# Nanobody substitutions against a bacterial Tudor domain-containing protein

The nanobody covered a surface of short strands and loops on a bacterial Tudor domain-containing protein, where aromatic and small hydrophobic side chains lay among several acidic ones. All structures and outcomes described here were computed, and none was measured.

Target sequence: MKSLSLAAKAMIMAAACIVPASAMAQEVGDWVLSPWRGSSVFYPGVVESRSGSVITVRFDDGDVETRQADTVVPFDWQAGSRISCAWSDGKWYKATIRSIAADGYTMQIRYDDDGTVENTNTGRCRTR

Starting nanobody, numbered sequentially rather than by an antibody scheme: ELQLVESGGGLVQAGGSLTVSCAASGFDFSLYAMGWSRQAPGKERELVAMIRGMTMKHYADTVEGRFTISRDNAKNTLYLQMNSLKPEDTAMYYCVAIDIFKIGIPNEDDYYWGQGTQVTVSG

At the start, CDR1 met target Val28, while CDR2 lay across target Trp31, Phe75 and the stretch from Ile100 to Gly104. CDR3 reached target Gly29, Val46, Glu48, Arg58 and Tyr105. Each candidate was built from the running best and compared with it.

## G104A

Binder Gly104, in CDR3, made a backbone hydrogen bond to target Tyr105. Alanine left predicted affinity about the same and was not kept. It preserved the bond and added contact with target Asp60 and Tyr105, so there seemed to be room for a methyl group but little reward.

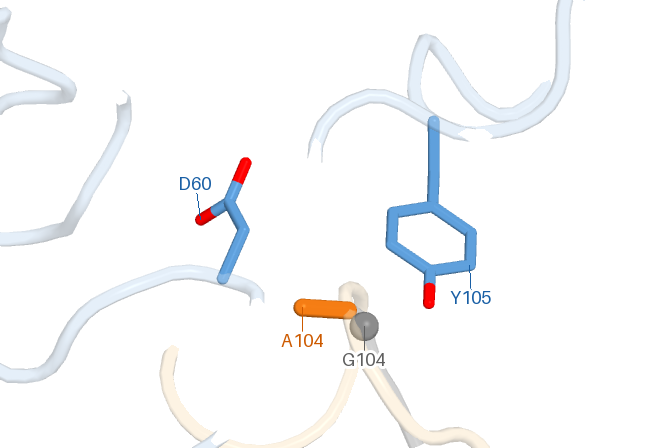
G104A beside target Asp60 and Tyr105, with the old residue in gray, the new side chain in orange and the target's residues in blue. Only one of the repeated predictions is pictured each time, with dashes for its possible hydrogen bonds; the text follows the consensus of the predictions, so the two can differ.

## M56N/H58F

In CDR2, Met56 rested against target Trp31 and Phe75, and His58 against target Ile100, Ala102 and Gly104. Together the substitutions gave a large predicted gain, and this candidate became the running best.

Asn56 stayed on target Trp31 and hydrogen-bonded to the backbone of Phe75. Phe58 retained the histidine's partners and also reached Trp31. Either the new bond or the more hydrophobic ring could have helped, and this comparison could not separate them.

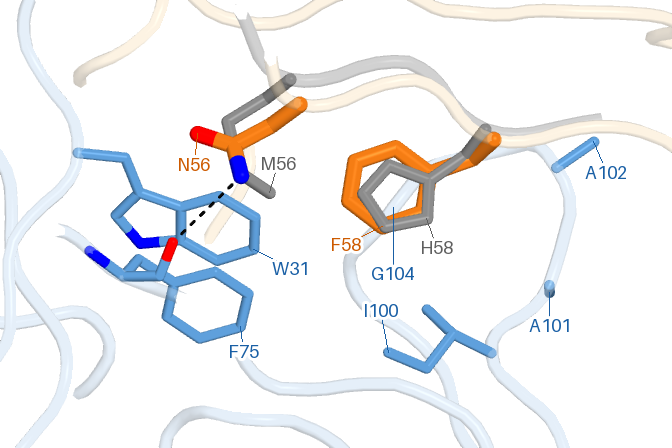
M56N/H58F among target Trp31, Phe75, Ile100, Ala102 and Gly104.

## F58Y

Binder Phe58, seated among target Trp31, Ile100, Ala102 and Gly104, received a hydroxyl group. Predicted affinity fell. Tyrosine touched the same residues, so the contacts did not explain the loss, though a hydroxyl may have been costly to strip of water in this largely nonpolar spot.

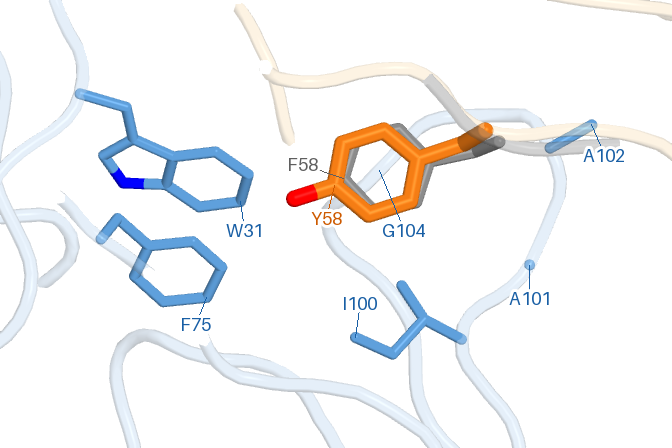
F58Y with target Trp31, Phe75, Ile100, Ala102 and Gly104.

## S30D

Ser30, in CDR1, only grazed target Gly29. With aspartate there, the candidate was predicted to bind worse. The new side chain brushed target Val28 and Gly29, and its negative charge may have been unwelcome near the target's own Asp30.

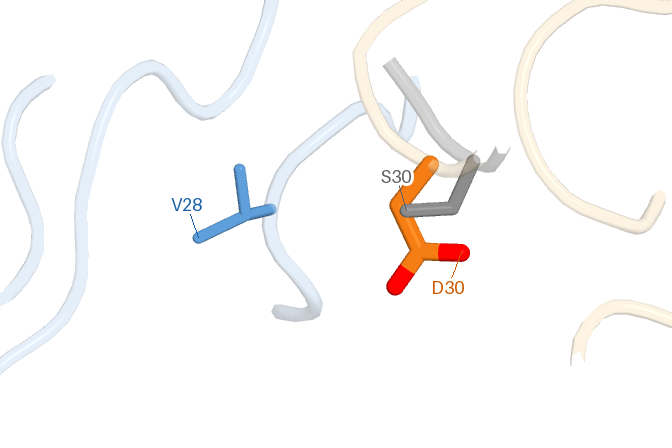
S30D next to target Val28.

## L31D

The neighbouring binder residue, Leu31, was in light contact with target Val28 and Gly29. Replacing it with aspartate brought a predicted loss. Only a faint contact with Val28 remained, and a carboxylate was probably a poorer neighbour for that valine than leucine had been.

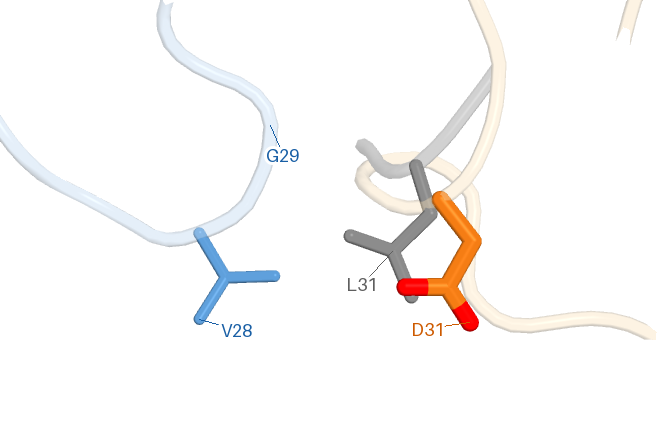
L31D near target Val28 and Gly29.

## S30R

Binder Ser30, with its marginal contact to target Gly29, was next changed to arginine. Predicted affinity rose, and S30R was carried forward. Arg30 lay against target Val28, plausibly because its long side chain could span the gap. Its positive charge may also have suited the acidic surroundings, although it formed no salt bridge.

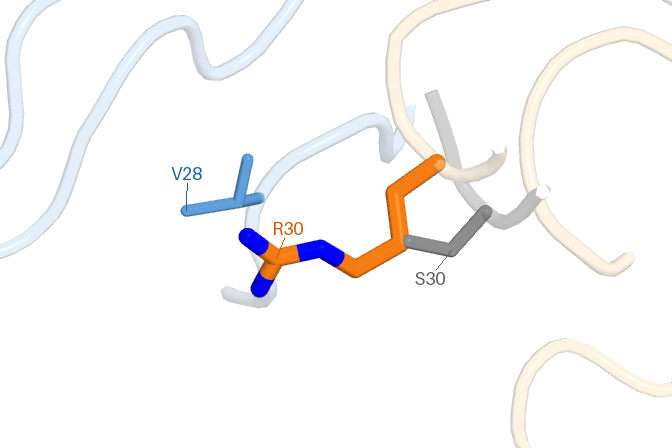
S30R alongside target Val28.

## R52M

In CDR2, Arg52 leaned on target Trp31, formed a salt bridge with target Asp60 and hydrogen-bonded to the backbone of target Gly104. The methionine candidate was less likely to bind, by the model.

Met52 kept the Trp31 contact but could supply neither polar interaction, the likely cause of the loss. Elsewhere, binder Phe58 reached target Phe75, while binder Arg30 and Ile103 came away from target Val28 and Tyr105, respectively.

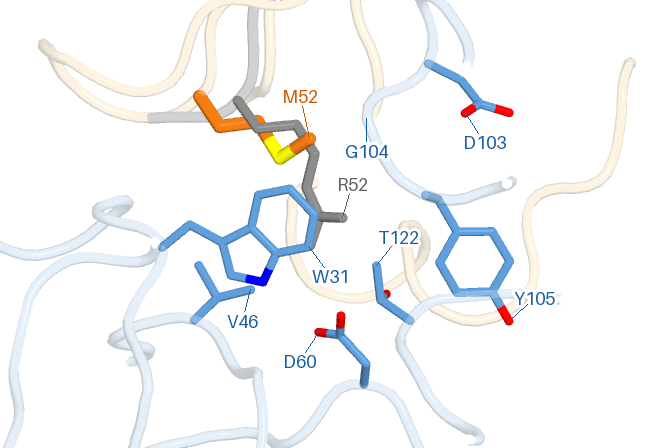
R52M amid target residues including Trp31, Asp60, Gly104 and Tyr105.

## R30W

Tryptophan replaced binder Arg30, which had rested on target Val28. The result was a predicted loss. The ring merely skimmed target Val28 and Gly29. Binder Ile100 gained contact with Gly29, but binder Leu31 and Ile103 lost their packing and Arg52 its salt bridge. Bulk alone apparently could not stand in for a flexible, positive side chain.

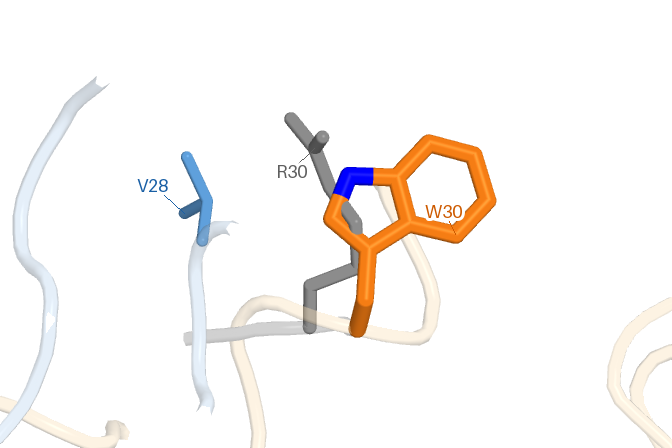
R30W beside target Val28.

## F101K/Y111F

In CDR3, Phe101 lay against target Glu48 and Arg58, and Tyr111 just reached target Asp103. The pair of substitutions made no appreciable difference to predicted binding and was not adopted.

Lys101 kept the same partners, whereas Phe111 had no lasting contact. Binder Ile100 picked up target Glu48, and binder Ile103 left target Tyr105. Both substitutions may have been neutral, or their effects may have cancelled.

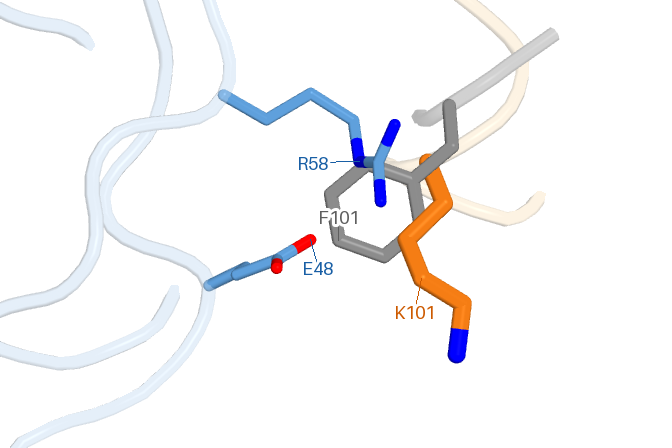
F101K with target Glu48 and Arg58.

## F58S

Serine replaced the binder's Phe58 ring, which spanned target Trp31, Ile100, Ala102 and Gly104. This candidate was predicted to bind worse. Ser58 held on to Ala102 alone, suggesting that it was too small and polar to cover the patch. The binder gained contacts with target Gly29 and Trp31 elsewhere, but lost the packing of CDR1 against target Val28 and the salt bridge to target Asp60.

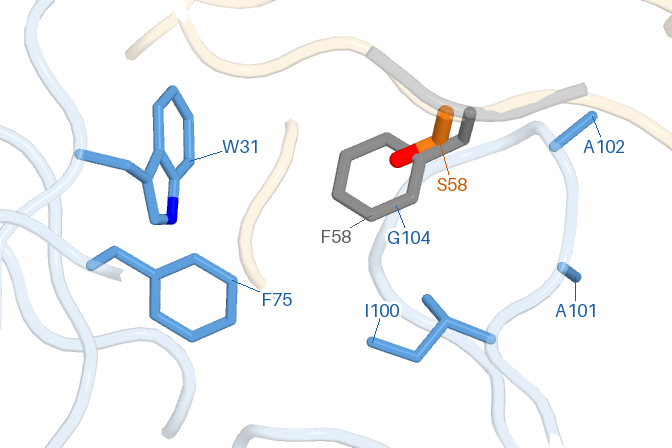
F58S facing target Trp31, Phe75, Ile100, Ala102 and Gly104.

## N56P

Binder Asn56 touched target Trp31 and hydrogen-bonded to the backbone of target Phe75. With proline, predicted affinity fell sharply.

Pro56 made no stable contact, and the nanobody shifted on the target. CDR3 found new contacts, but binder Leu47 and Met50 lost packing against the target's Ala102–Asp103 loop. Proline could not donate the hydrogen bond, and its rigid ring may also have distorted CDR2.

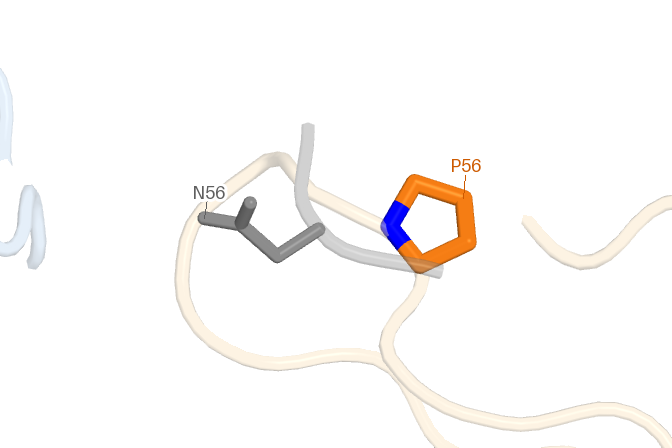
N56P, with the previous binder superimposed on the candidate's pose.

## Y111N

Binder Tyr111 had only a glancing contact with target Asp103. Asparagine made the nanobody less likely to bind, by the model. Asn111 found no steady partner, and binder Met50 also parted from Asp103. The aromatic ring may have supported nearby binder residues, a role that phenylalanine could have preserved in F101K/Y111F.

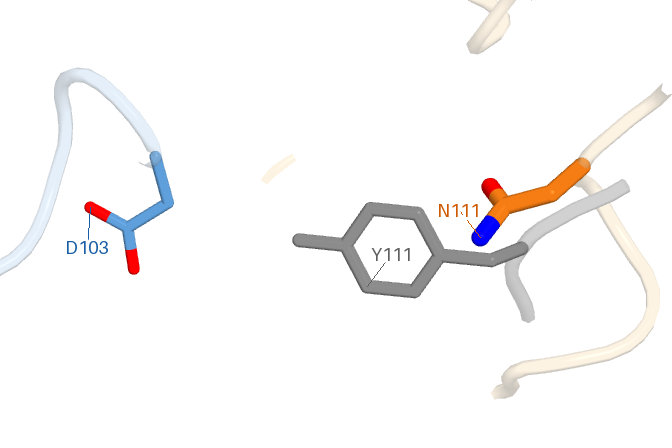
Y111N near target Asp103.

## A33V/N56Q

Ala33, in CDR1, had no persistent target contact, while binder Asn56 engaged target Trp31 and the Phe75 backbone. Enlarging both produced a large predicted loss.

Val33 remained without a partner, and Gln56 hydrogen-bonded to the backbones of both Trp31 and Phe75. However, binder Arg52 lost its bond to target Gly104, and binder Arg30 left target Val28. Either larger side chain might have displaced its neighbours, so neither could be blamed alone.

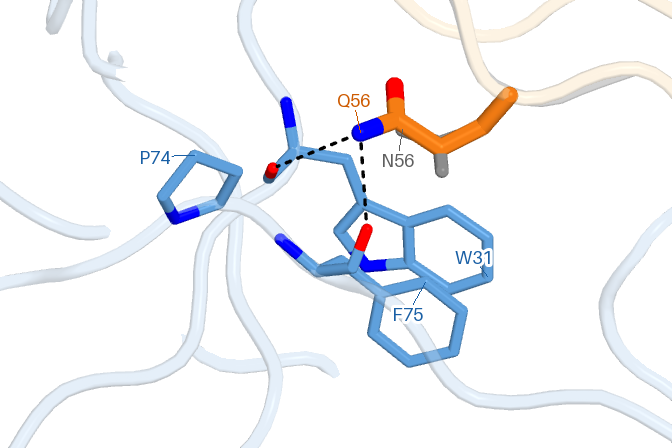
N56Q with target Trp31, Pro74 and Phe75.

## I100A

The binder's Ile100, in CDR3, sat against target Val46. Trimming it to alanine gave a candidate that was predicted to bind better and became the running best. Ala100 still touched Val46, and binder Phe101 now did too, although binder Ile103 lost contact with target Tyr105. The smaller side chain probably let the loop settle more comfortably on the Val46 strand.

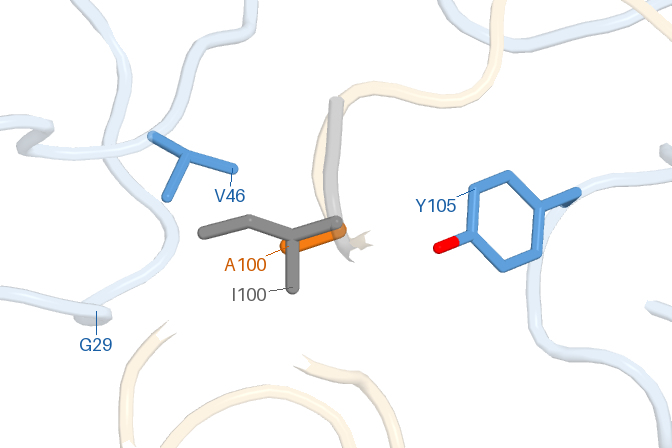
Binder I100A among target Gly29, Val46 and Tyr105.

## R52Y

Binder Arg52 now contacted target Trp31, Gly104 and Tyr105, still hydrogen-bonding to the Gly104 backbone. Tyrosine caused a steep fall in predicted affinity.

Tyr52 met target Trp31 and Asp103 in an altered pose. CDR2 formed new hydrogen bonds along target Gly29 to Trp31, but CDR1 lost its packing against target Val28, and binder Met50 left target Ala102. As with methionine, the bond to target Gly104 disappeared, suggesting that arginine's polar tip helped position the binder.

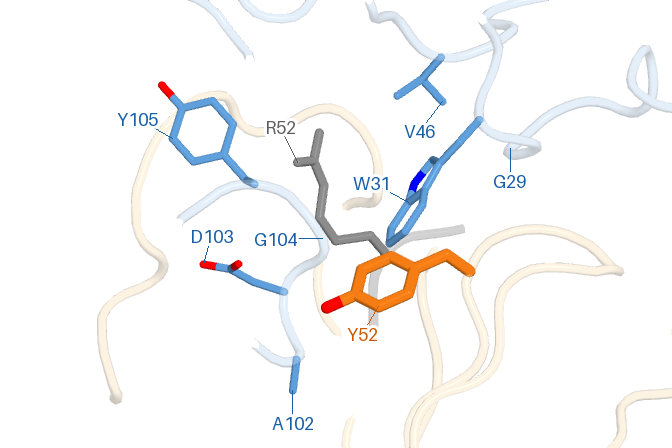
R52Y surrounded by target residues including Trp31, Asp103, Gly104 and Tyr105.

## S30R/M56N/H58F/I100A

The best design overall combined these substitutions and was predicted to bind far better than the start, with a confidently modelled interface.

Final sequence: ELQLVESGGGLVQAGGSLTVSCAASGFDFRLYAMGWSRQAPGKERELVAMIRGMTNKFYADTVEGRFTISRDNAKNTLYLQMNSLKPEDTAMYYCVAIDAFKIGIPNEDDYYWGQGTQVTVSG

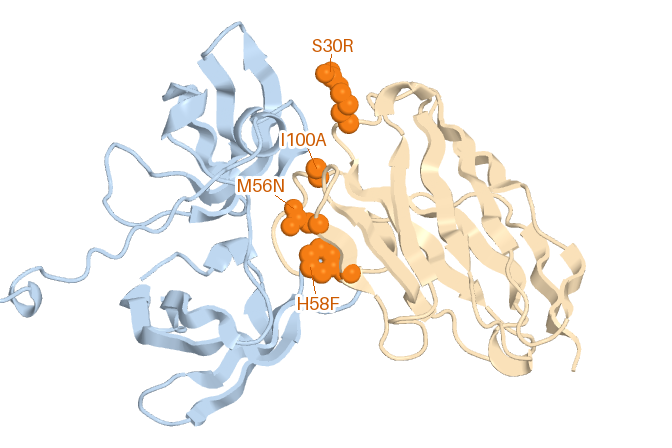
The final complex, with the target in pale blue, the binder in pale orange and the S30R/M56N/H58F/I100A side chains as orange spheres.

## What this target wants from a binder

The predictions favored an interface built on CDR2, around target Trp31 and the Ala102–Tyr105 loop. That meant arginine at binder position 52 to bond with the target Gly104 backbone, and phenylalanine at 58 to cover the nonpolar patch. Asparagine at 56 bonded to the target Phe75 backbone, though its advantage over methionine was never isolated. Binder Leu47 and Met50 and much of CDR3 also contacted the loop in the final design but were not varied.

Toward the edges, the predictions favored a long, positive side chain at binder position 30, leucine over aspartate at 31, a small residue at 100 and probably an aromatic ring at 111. They disfavored aspartate or tryptophan at 30, methionine or tyrosine at 52, proline at 56, serine or tyrosine at 58, and the A33V/N56Q pair. New contacts elsewhere never made up for the predicted loss in candidates that disrupted the CDR2 hydrogen bonds to target Phe75 or Gly104.